The target is an AMP-binding enzyme C-terminal domain-containing protein from Moraxellaceae.

Target sequence: MASSILPSDYAVTDEDGYFYILGRTDDVINVAGHRIGTQEIEEAISTHPKMAECAVVGIQDELKGELPIAFCVLKDQSQVETTENRFRIEQQVIGAVVKSLGGIARPAAIYFPQALPKTRSGKILRRSIRALAEDRPTGDMSTLDNPAAIDAIKQSMKDY

Starting binder sequence: EEEEDREFFDEARAYLRRIAYNFRLYRRRRRSGNEEVLEYIEERIRRILEELEELFREWLRRR

The predicted pose of the binder on its target:
């Protein structure tokens, strides 16, 4: 009989037997005293049919508070070529987050970069995104696989 | 009742900080002079204010 034990850090099953990888459970932001997992916000955003991928970061805005900021890559980037359509999509995404998680999780803004910075293994470099969102140096980027994504993040914030 | 009031005040503070973030963004963009971007940020702020107003009205109904 073969063992079915898997590393606990990488997998869990739900009540239906569905298998999923445990993510970044320690990526938690403090919004007005409420601890919110950025993964939860990302999951709510990912329900939008036009979404390819997203990254949510918490930026320090004042004393001890954080604000969620979302960076969303659409399946079709032409959807954000006009300001009217960009705004409509932003409001749809915000609505999905508020419906799922409540107003406490509401992003302060949503940006639509053409790409997210990643490692070769596909891990999104959220610390780098946070630093860019806070207009700070990104630090060590030796693992970055797609340098053009840094400019994509910067450009998405300059546009709106 | 006391718990419900705390949740409202926490959420309201979070909304005010989102407004403040967007006001800072607006001021930064004024130096660049792009009218379309400025109108976009103005509309974002209006939507946040509308949401905050509805939150406040719901809280008043429960009192």
């Amino acid at each position: 009989m073969a063992s079915s034990i898997l590393p606990s850090d990488y997998a869990v099953t739900d009540e239906d037997g569905y298998f999923y990888i445990l993510g970044r459970t320690d990526d938690v932001i403090n919004v007005a005293g409420h601890r919110i997992g950025t993964q939860e916000i990302e999951e709510a955003i990912s329900t939008h049919p036009k979404m390819a991928e997203c990254a949510v970061v918490g930026i320090q805005d004042e004393l001890k508070g954080e604000l969620p900021i979302a960076f969303c890559v659409l399946k079709d980037q032409s959807q954000v070529e006009t300001t009217e359509n960009r705004f409509r999509i932003e409001q749809q995404v915000i609505g999905a987050v508020v419906k799922s998680l409540g107003g406490i999780a509401r992003p302060a803004a949503i940006y639509f970069p053409q790409a997210l910075p990643k490692t070769r293994s596909g891990k999104i470099l959220r610390r780098s995104i946070r630093a860019l969102a806070e207009d700070r140096p990104t630090g060590d980027m030796s693992t970055l696989d797609n340098p053009a994504a840094i400019d994509a993040i910067k450009q998405s914030m300059k546009d709106y | 009742e006391e718990e419900e009031d705390r949740e409202f005040f926490d959420e309201a503070r979070a909304y005010l900080r989102r407004i403040a973030y967007n006001f800072r963004l607006y001021r930064r963009r004024r130096r660049s002079g792009n009218e379309e971007v400025l109108e976009y940020i103005e509309e974002r702020i209006r939507r946040i204010l509308e949401e905050l107003e509805e939150l406040f009205r719901e809280w008043l109904r429960r009192r």

Nothing here has been measured: every structure and outcome comes from a prediction model.

Arg47, in the binder's second helix, rests against the target's Phe87 and Gln91. Is predicted binding tighter or looser after mutating Arg47 to Gln?

Result: Looser. Glutamine only grazes those residues and target Arg106, probably because it lacks arginine's reach. The starting design remains the parent sequence, the running best on which each candidate is built.

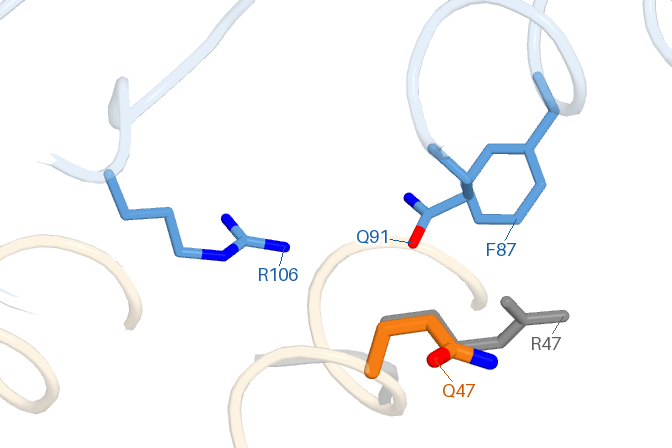
Arg47 to Gln near target Phe87, Gln91 and Arg106, with the old side chain gray, the new one orange and target residues blue. Each close-up shows one of several predicted models, with close polar atoms joined by dashes; the discussion ignores those that don't recur across predictions.

Binder Val37, also in the second helix, touches the target's Asp159 and Tyr160. Would Val37 to Ala likely compromise the modelled hold?

Result: Unlikely; the hold probably stays the same. Alanine merely brushes Asp159, while binder Arg29 gains a backbone hydrogen bond to Tyr160. Valine's extra bulk seems dispensable, but the mutation is not kept.

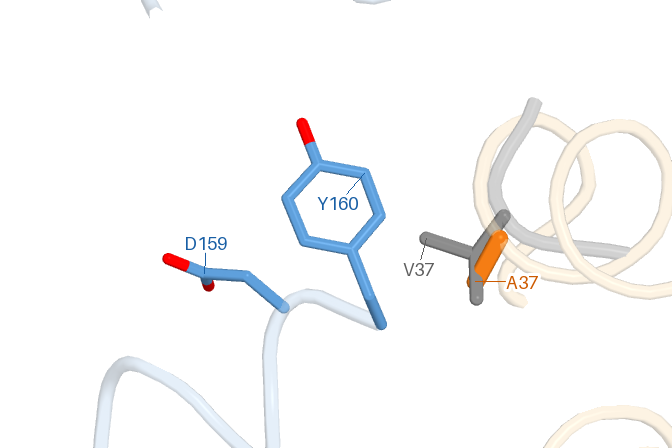
Val37 to Ala beside target Asp159 and Tyr160.

Arg29, in the binder's first helix, lies against target Lys158 and hydrogen-bonds to the backbone there and at Met157. Does Arg29 to His help, hurt or leave predicted binding unchanged?

Result: It hurts badly, and the model cannot place the binder reliably. Histidine is shorter and mostly uncharged, so it may be unable to engage the backbone carbonyls at the end of the target chain.

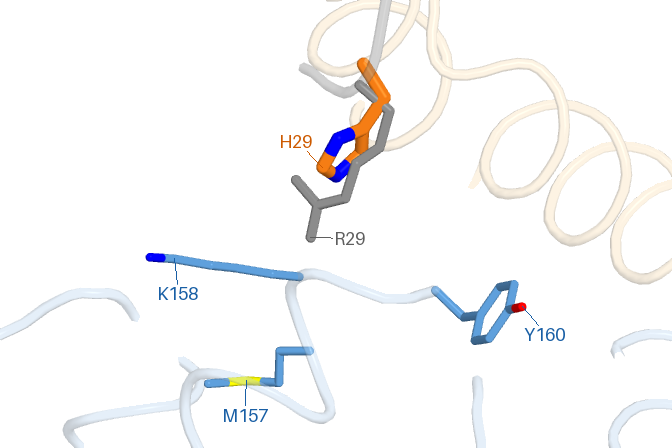
Arg29 to His, overlaid on the parent's pose, with target Met157, Lys158 and Tyr160.

This candidate combines Arg17 to Val, Arg18 to Lys, Leu25 to Tyr and Tyr40 to Phe. On the target, Arg17 touches Gly65 and Leu67, Arg18 bonds to the backbone around Ile104, Leu25 skims Tyr111 and Tyr160, and Tyr40 hydrogen-bonds to Arg86 and Glu90. Is the target expected to be bound less tightly?

Result: Yes, much less tightly, with no dependable binding arrangement. Several hydrogen-bonding groups change together, so no single mutation can be blamed.

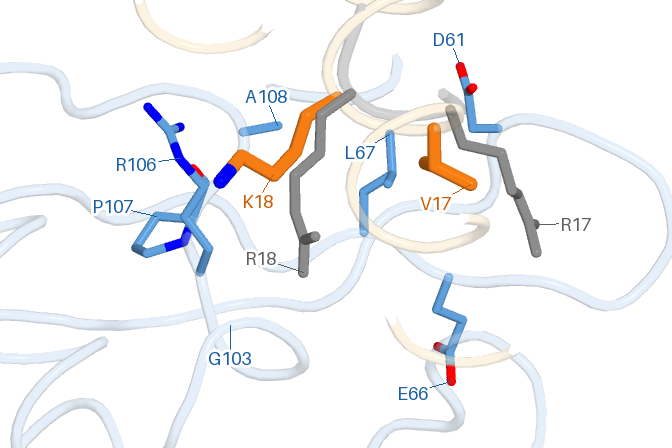
Arg18 to Lys and Arg17 to Val, overlaid on the parent's pose, near target Asp61, Leu67 and Arg106.

Binder Asp10 hydrogen-bonds to target His34, Ala14 sits loosely by Val31, Ala32, Leu67 and Ile104, and Arg18 and Arg47 keep their starting contacts. Tighter or looser in the model after Asp10 to Ser, Ala14 to Tyr, Arg18 to Glu and Arg47 to Phe?

Result: Far looser, and the binder's position becomes uncertain. Reversing the charge at 18 and crowding position 14 are both plausible causes that this candidate cannot separate.

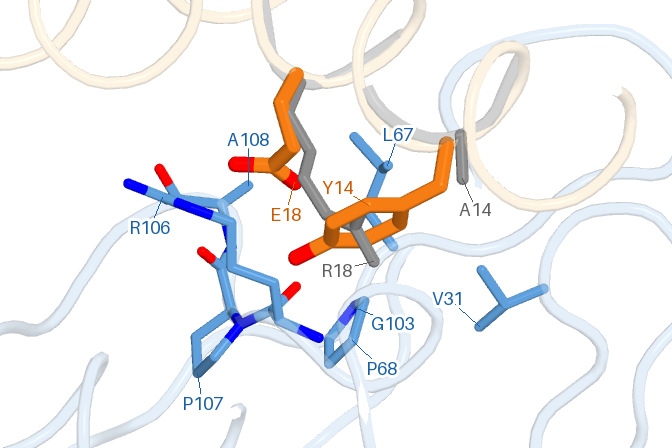
Arg18 to Glu and Ala14 to Tyr, overlaid on the parent's pose, near target Val31, Leu67 and Arg106.

From the first helix, binder Asn22 hydrogen-bonds to the backbone of target Ala108. Would Asn22 to Tyr be expected to weaken the hold?

Result: Yes, severely; no convincing complex emerges. A small amide suits a close approach to exposed backbone, whereas a large ring probably neither fits nor reproduces the bond.

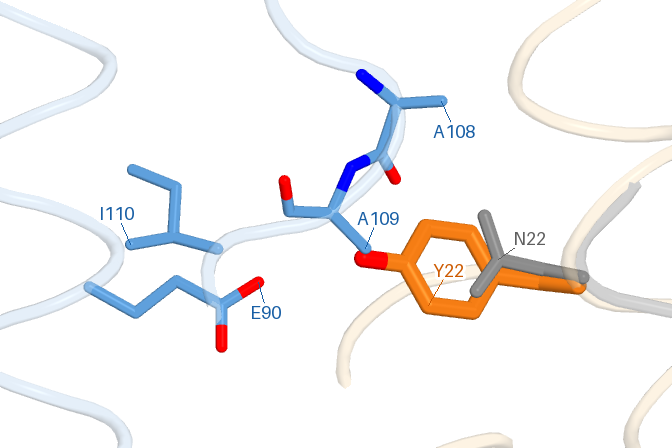
Asn22 to Tyr, overlaid on the parent's pose, with target Glu90, Ala108, Ala109 and Ile110.

Tyr40, in the binder's second helix, nestles among target Arg86, Phe87, Glu90 and Tyr160, hydrogen-bonding to the two charged residues. How does Tyr40 to Leu rate in the prediction: helpful, harmful or neutral?

Result: Very harmful, leaving no trustworthy pose. Leucine has neither the flat ring nor the hydroxyl, and this partly aromatic, partly charged site may need both.

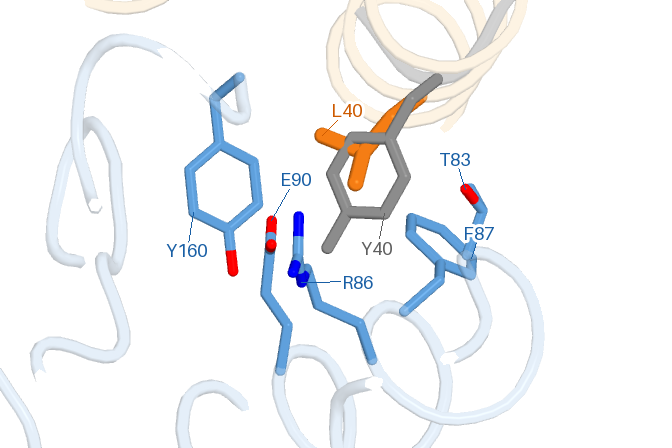
Tyr40 to Leu among target Arg86, Phe87, Glu90 and Tyr160.

Binder Arg18, in the first helix, hydrogen-bonds to the backbone of target Gly103, Ile104 and Arg106 and leans on Arg106 and Ala108. Will the target be held less tightly in the model after Arg18 to Glu alone?

Result: Yes, far less tightly, and the placement is unreliable. A carboxylate facing backbone carbonyl oxygens is probably repelled and costly to bury. This mutation could by itself account for the loss in the earlier combination that included it.

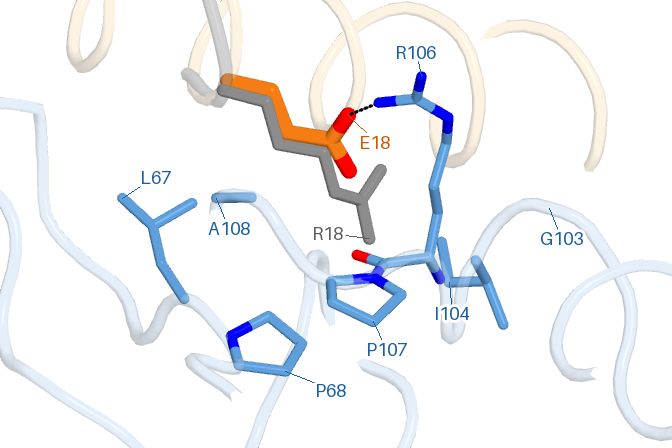
Arg18 to Glu beside target Gly103, Ile104, Arg106 and Ala108.

Now consider Asn22 to Leu, Arg24 to Val, Arg47 to Asn and Ile48 to Trp. The original residues respectively bond to the target's Ala108 backbone, form a salt bridge with Asp61, touch Phe87 and Gln91, and rest on Arg106. Is predicted binding tighter or looser?

Result: Much looser, with no well-defined docking. Losing Asn22 and shortening Arg47 echo earlier setbacks, although the lost salt bridge or the bulky tryptophan could also contribute.

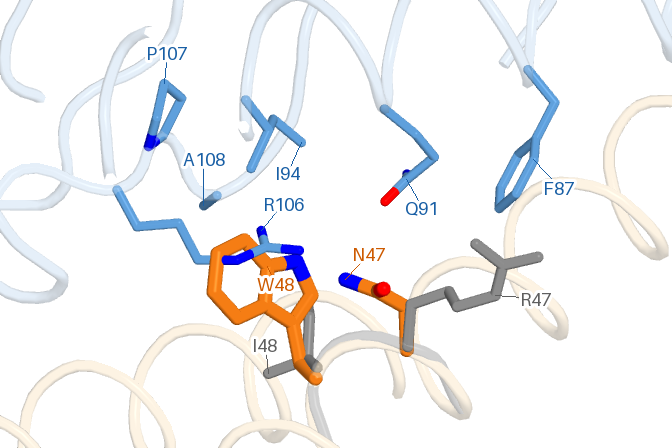
Ile48 to Trp and Arg47 to Asn, overlaid on the parent's pose, near target Phe87, Gln91 and Arg106.

Binder Arg18 offers both hydrogen bonds to the target's backbone and packing against Arg106 and Ala108. Would Arg18 to Met likely compromise the computed hold?

Result: Unlikely; the hold would probably tighten. Methionine gives up the hydrogen bonds but keeps the packing, while neighboring Arg17 gains bonds to the backbone of target Leu63 and Lys64. A flexible, neutral chain may fill this space without the cost of burying a charge. This candidate becomes the parent sequence.

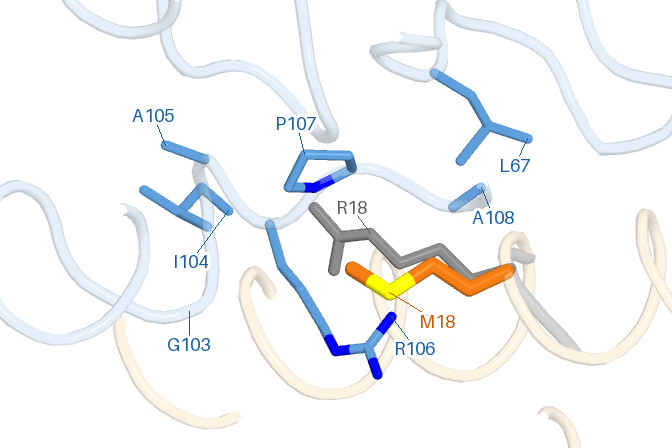
Arg18 to Met beside target Ile104, Arg106 and Ala108.

Binder Tyr40 still sits among target Arg86, Phe87, Glu90 and Tyr160. Rate Tyr40 to Lys: is it predicted to help, hurt or be neutral?

Result: It hurts greatly. Lysine touches Tyr160 and bonds to the Asp159 backbone, but loses Phe87 and Glu90 and brings a positive charge close to Arg86. Binder Glu36 also loses its bond to target Thr83. Repulsion may add to the cost of removing the ring, which leucine also lacked.

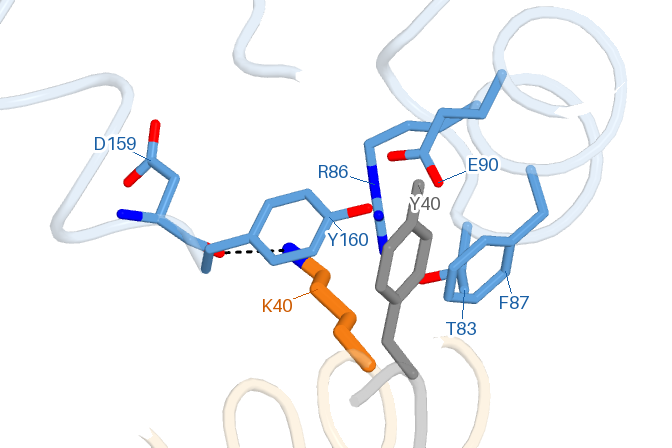
Tyr40 to Lys near target Arg86, Glu90, Asp159 and Tyr160.

Take Glu1 to Met, Arg17 to Gly, Val37 to Ala and Glu43 to Leu together. Glu1 has no lasting target contact, Arg17 engages target Asp61, Leu63, Lys64 and Leu67, Val37 touches Tyr160, and Glu43 touches Phe87. Will the modelled complex be less tight?

Result: No, tighter, and all four mutations enter the parent sequence. Met1 remains clear of the target, Gly17 hardly reaches it, and Ala37 and Leu43 keep their predecessors' partners. Binder Arg13 gains contact with target Ala32. Leucine plausibly suits the Phe87 ring better than glutamate does, but no mutation can be credited individually, and Val37 to Ala was neutral earlier.

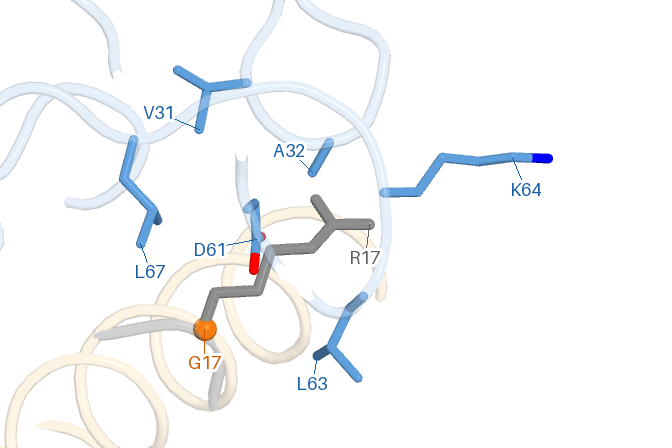
Arg17 to Gly near target Asp61, Leu63, Lys64 and Leu67.

Phe56, late in the binder's second helix, makes no consistent contact with the target. Tighter or looser predicted binding after Phe56 to Ile?

Result: Neither, really. Isoleucine also stays off the interface, where one hydrophobic residue can apparently replace another. The parent sequence is unchanged.

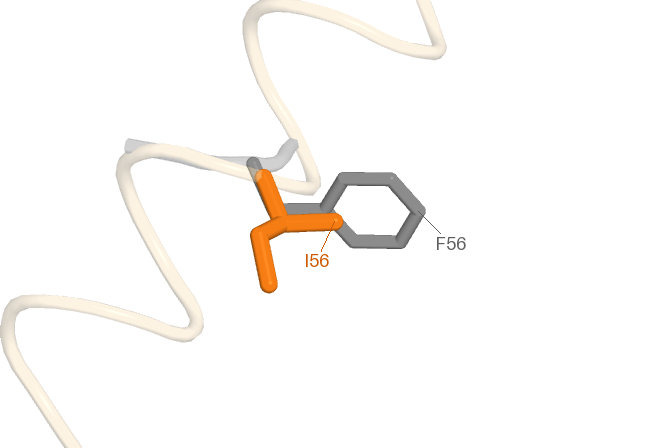
Phe56 to Ile, with no target residue close enough to be drawn.

Binder Ile41, in the second helix, presses against target Tyr160. Would Ile41 to Val likely weaken the modelled hold?

Result: Unlikely; it probably stays about the same. The shorter valine only skims Tyr160, suggesting that this contact contributes little. Ile41 stays.

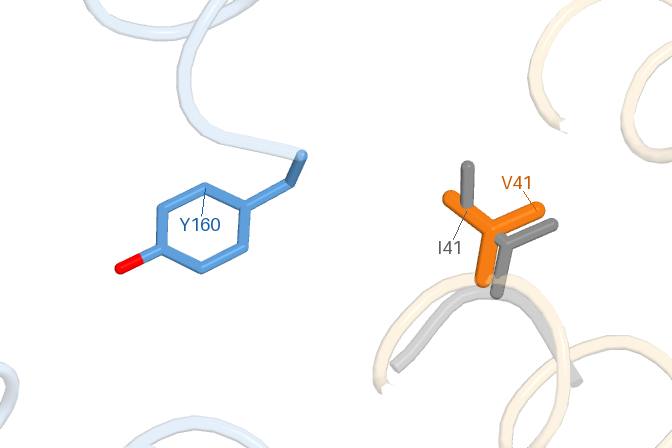
Ile41 to Val beside target Tyr160.

In the first helix, binder Glu11 bonds to the target's Gly103 backbone, Arg13 touches Ala32, Gly17 lies near Leu67, and Met18 rests on Arg106 and Ala108. Are Glu11 to Val, Arg13 to Trp, Gly17 to Leu and Met18 to Trp together predicted to help, hurt or be neutral?

Result: They hurt substantially, even though every new residue touches the target. Val11 and Trp18 reach Ile104, Trp13 meets Ala32, and Leu17 meets Leu67. Meanwhile, binder Tyr15 loses Gly103, Tyr21 trades Ala108 for Leu67, and Arg24 loses a salt bridge to Glu62. The added bulk may shift the helix, though the culprit is not isolated.

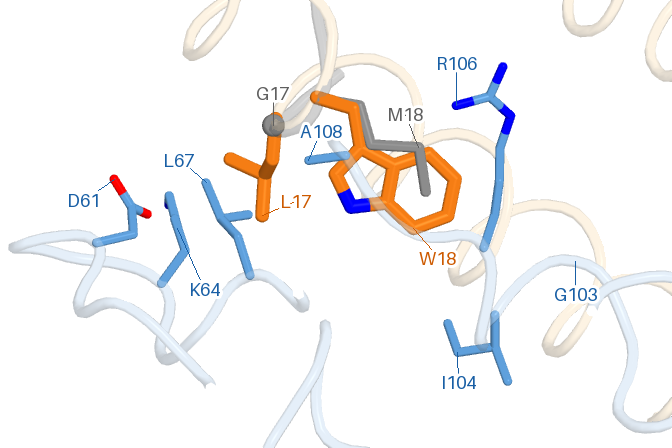
Met18 to Trp and Gly17 to Leu near target Leu67, Ile104, Arg106 and Ala108.

Binder Arg44, in the second helix, forms a salt bridge with target Glu90 and touches Ala109. Is the target expected to be bound less tightly after Arg44 to Lys?

Result: No, about equally tightly. Lysine only brushes Phe87, Glu90 and Tyr160, so the salt bridge seems nonessential, at least while the positive charge remains. Arg44 is retained.

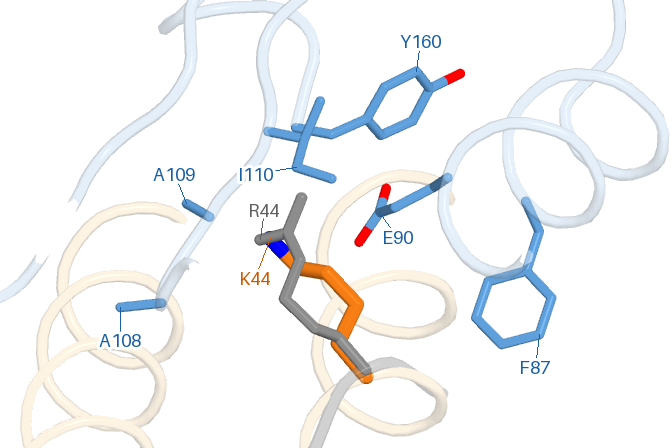
Arg44 to Lys near target Phe87, Glu90, Ala109 and Tyr160.

Binder Glu11, early in the first helix, touches target Gly103 and hydrogen-bonds to its backbone. Does the model give tighter or looser binding after Glu11 to Leu?

Result: Neither, really. Leucine lies against Gly103 and Ile104, and this nonpolar contact may offset the lost bond. The mutation is not carried forward.

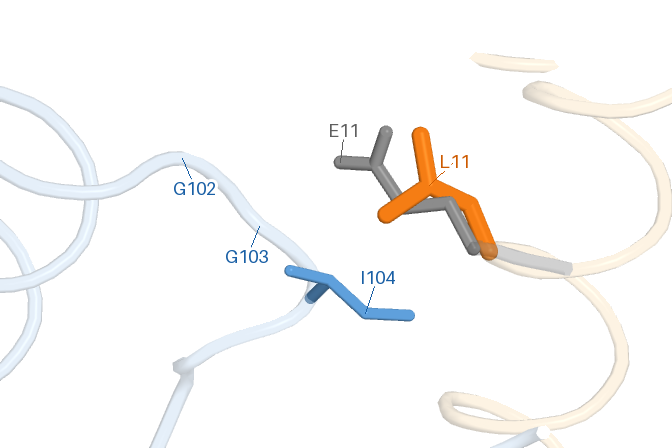
Glu11 to Leu beside target Gly102, Gly103 and Ile104.

The best design overall carries Glu1 to Met, Arg17 to Gly, Arg18 to Met, Val37 to Ala and Glu43 to Leu. It is predicted to bind far better than the starting design, with a confidently modelled interface.

Final binder sequence: MEEEDREFFDEARAYLGMIAYNFRLYRRRRRSGNEEALEYIELRIRRILEELEELFREWLRRR

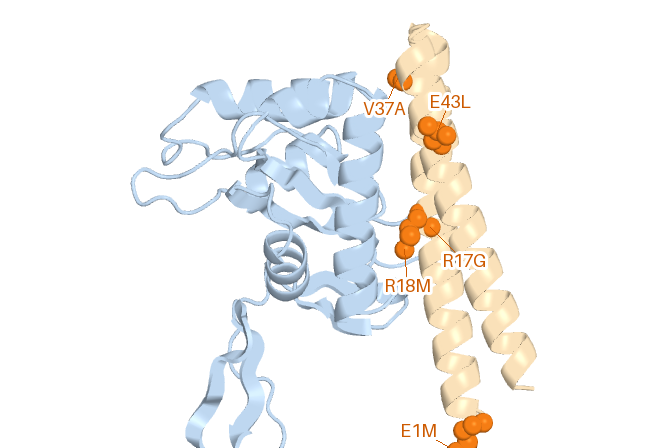
The whole final complex, with the target pale blue, the binder pale orange and the side chains that differ from the start as orange spheres.

What does this target want? On the binder's first helix, the predictions favor a flexible, neutral side chain at 18, with methionine lying against target Arg106 and Ala108. They favor a small hydrogen-bonding residue at 22, where asparagine meets the Ala108 backbone, and a long donor at 29, where arginine reaches the end of the target chain. Binder Tyr21 rests on target Ile59, Ile69 and Ala108 and bonds to Tyr111, while Asp10, Tyr15 and Arg24 add further contacts, though none of these was changed alone.

On the second helix, the predictions favor tyrosine at 40, with its ring by target Phe87 and Tyr160 and its hydroxyl bonded to Glu90, and arginine over glutamine at 47. Leu43 and Gly17 are supported only as part of a combination. Binder positions 11, 37, 41, 44 and 56 tolerate the single substitutions tried.

The predictions argue against a negative charge at 18, a bulky ring at 22, histidine at 29, leucine or lysine at 40, and adding several large hydrophobic residues to the first helix at once.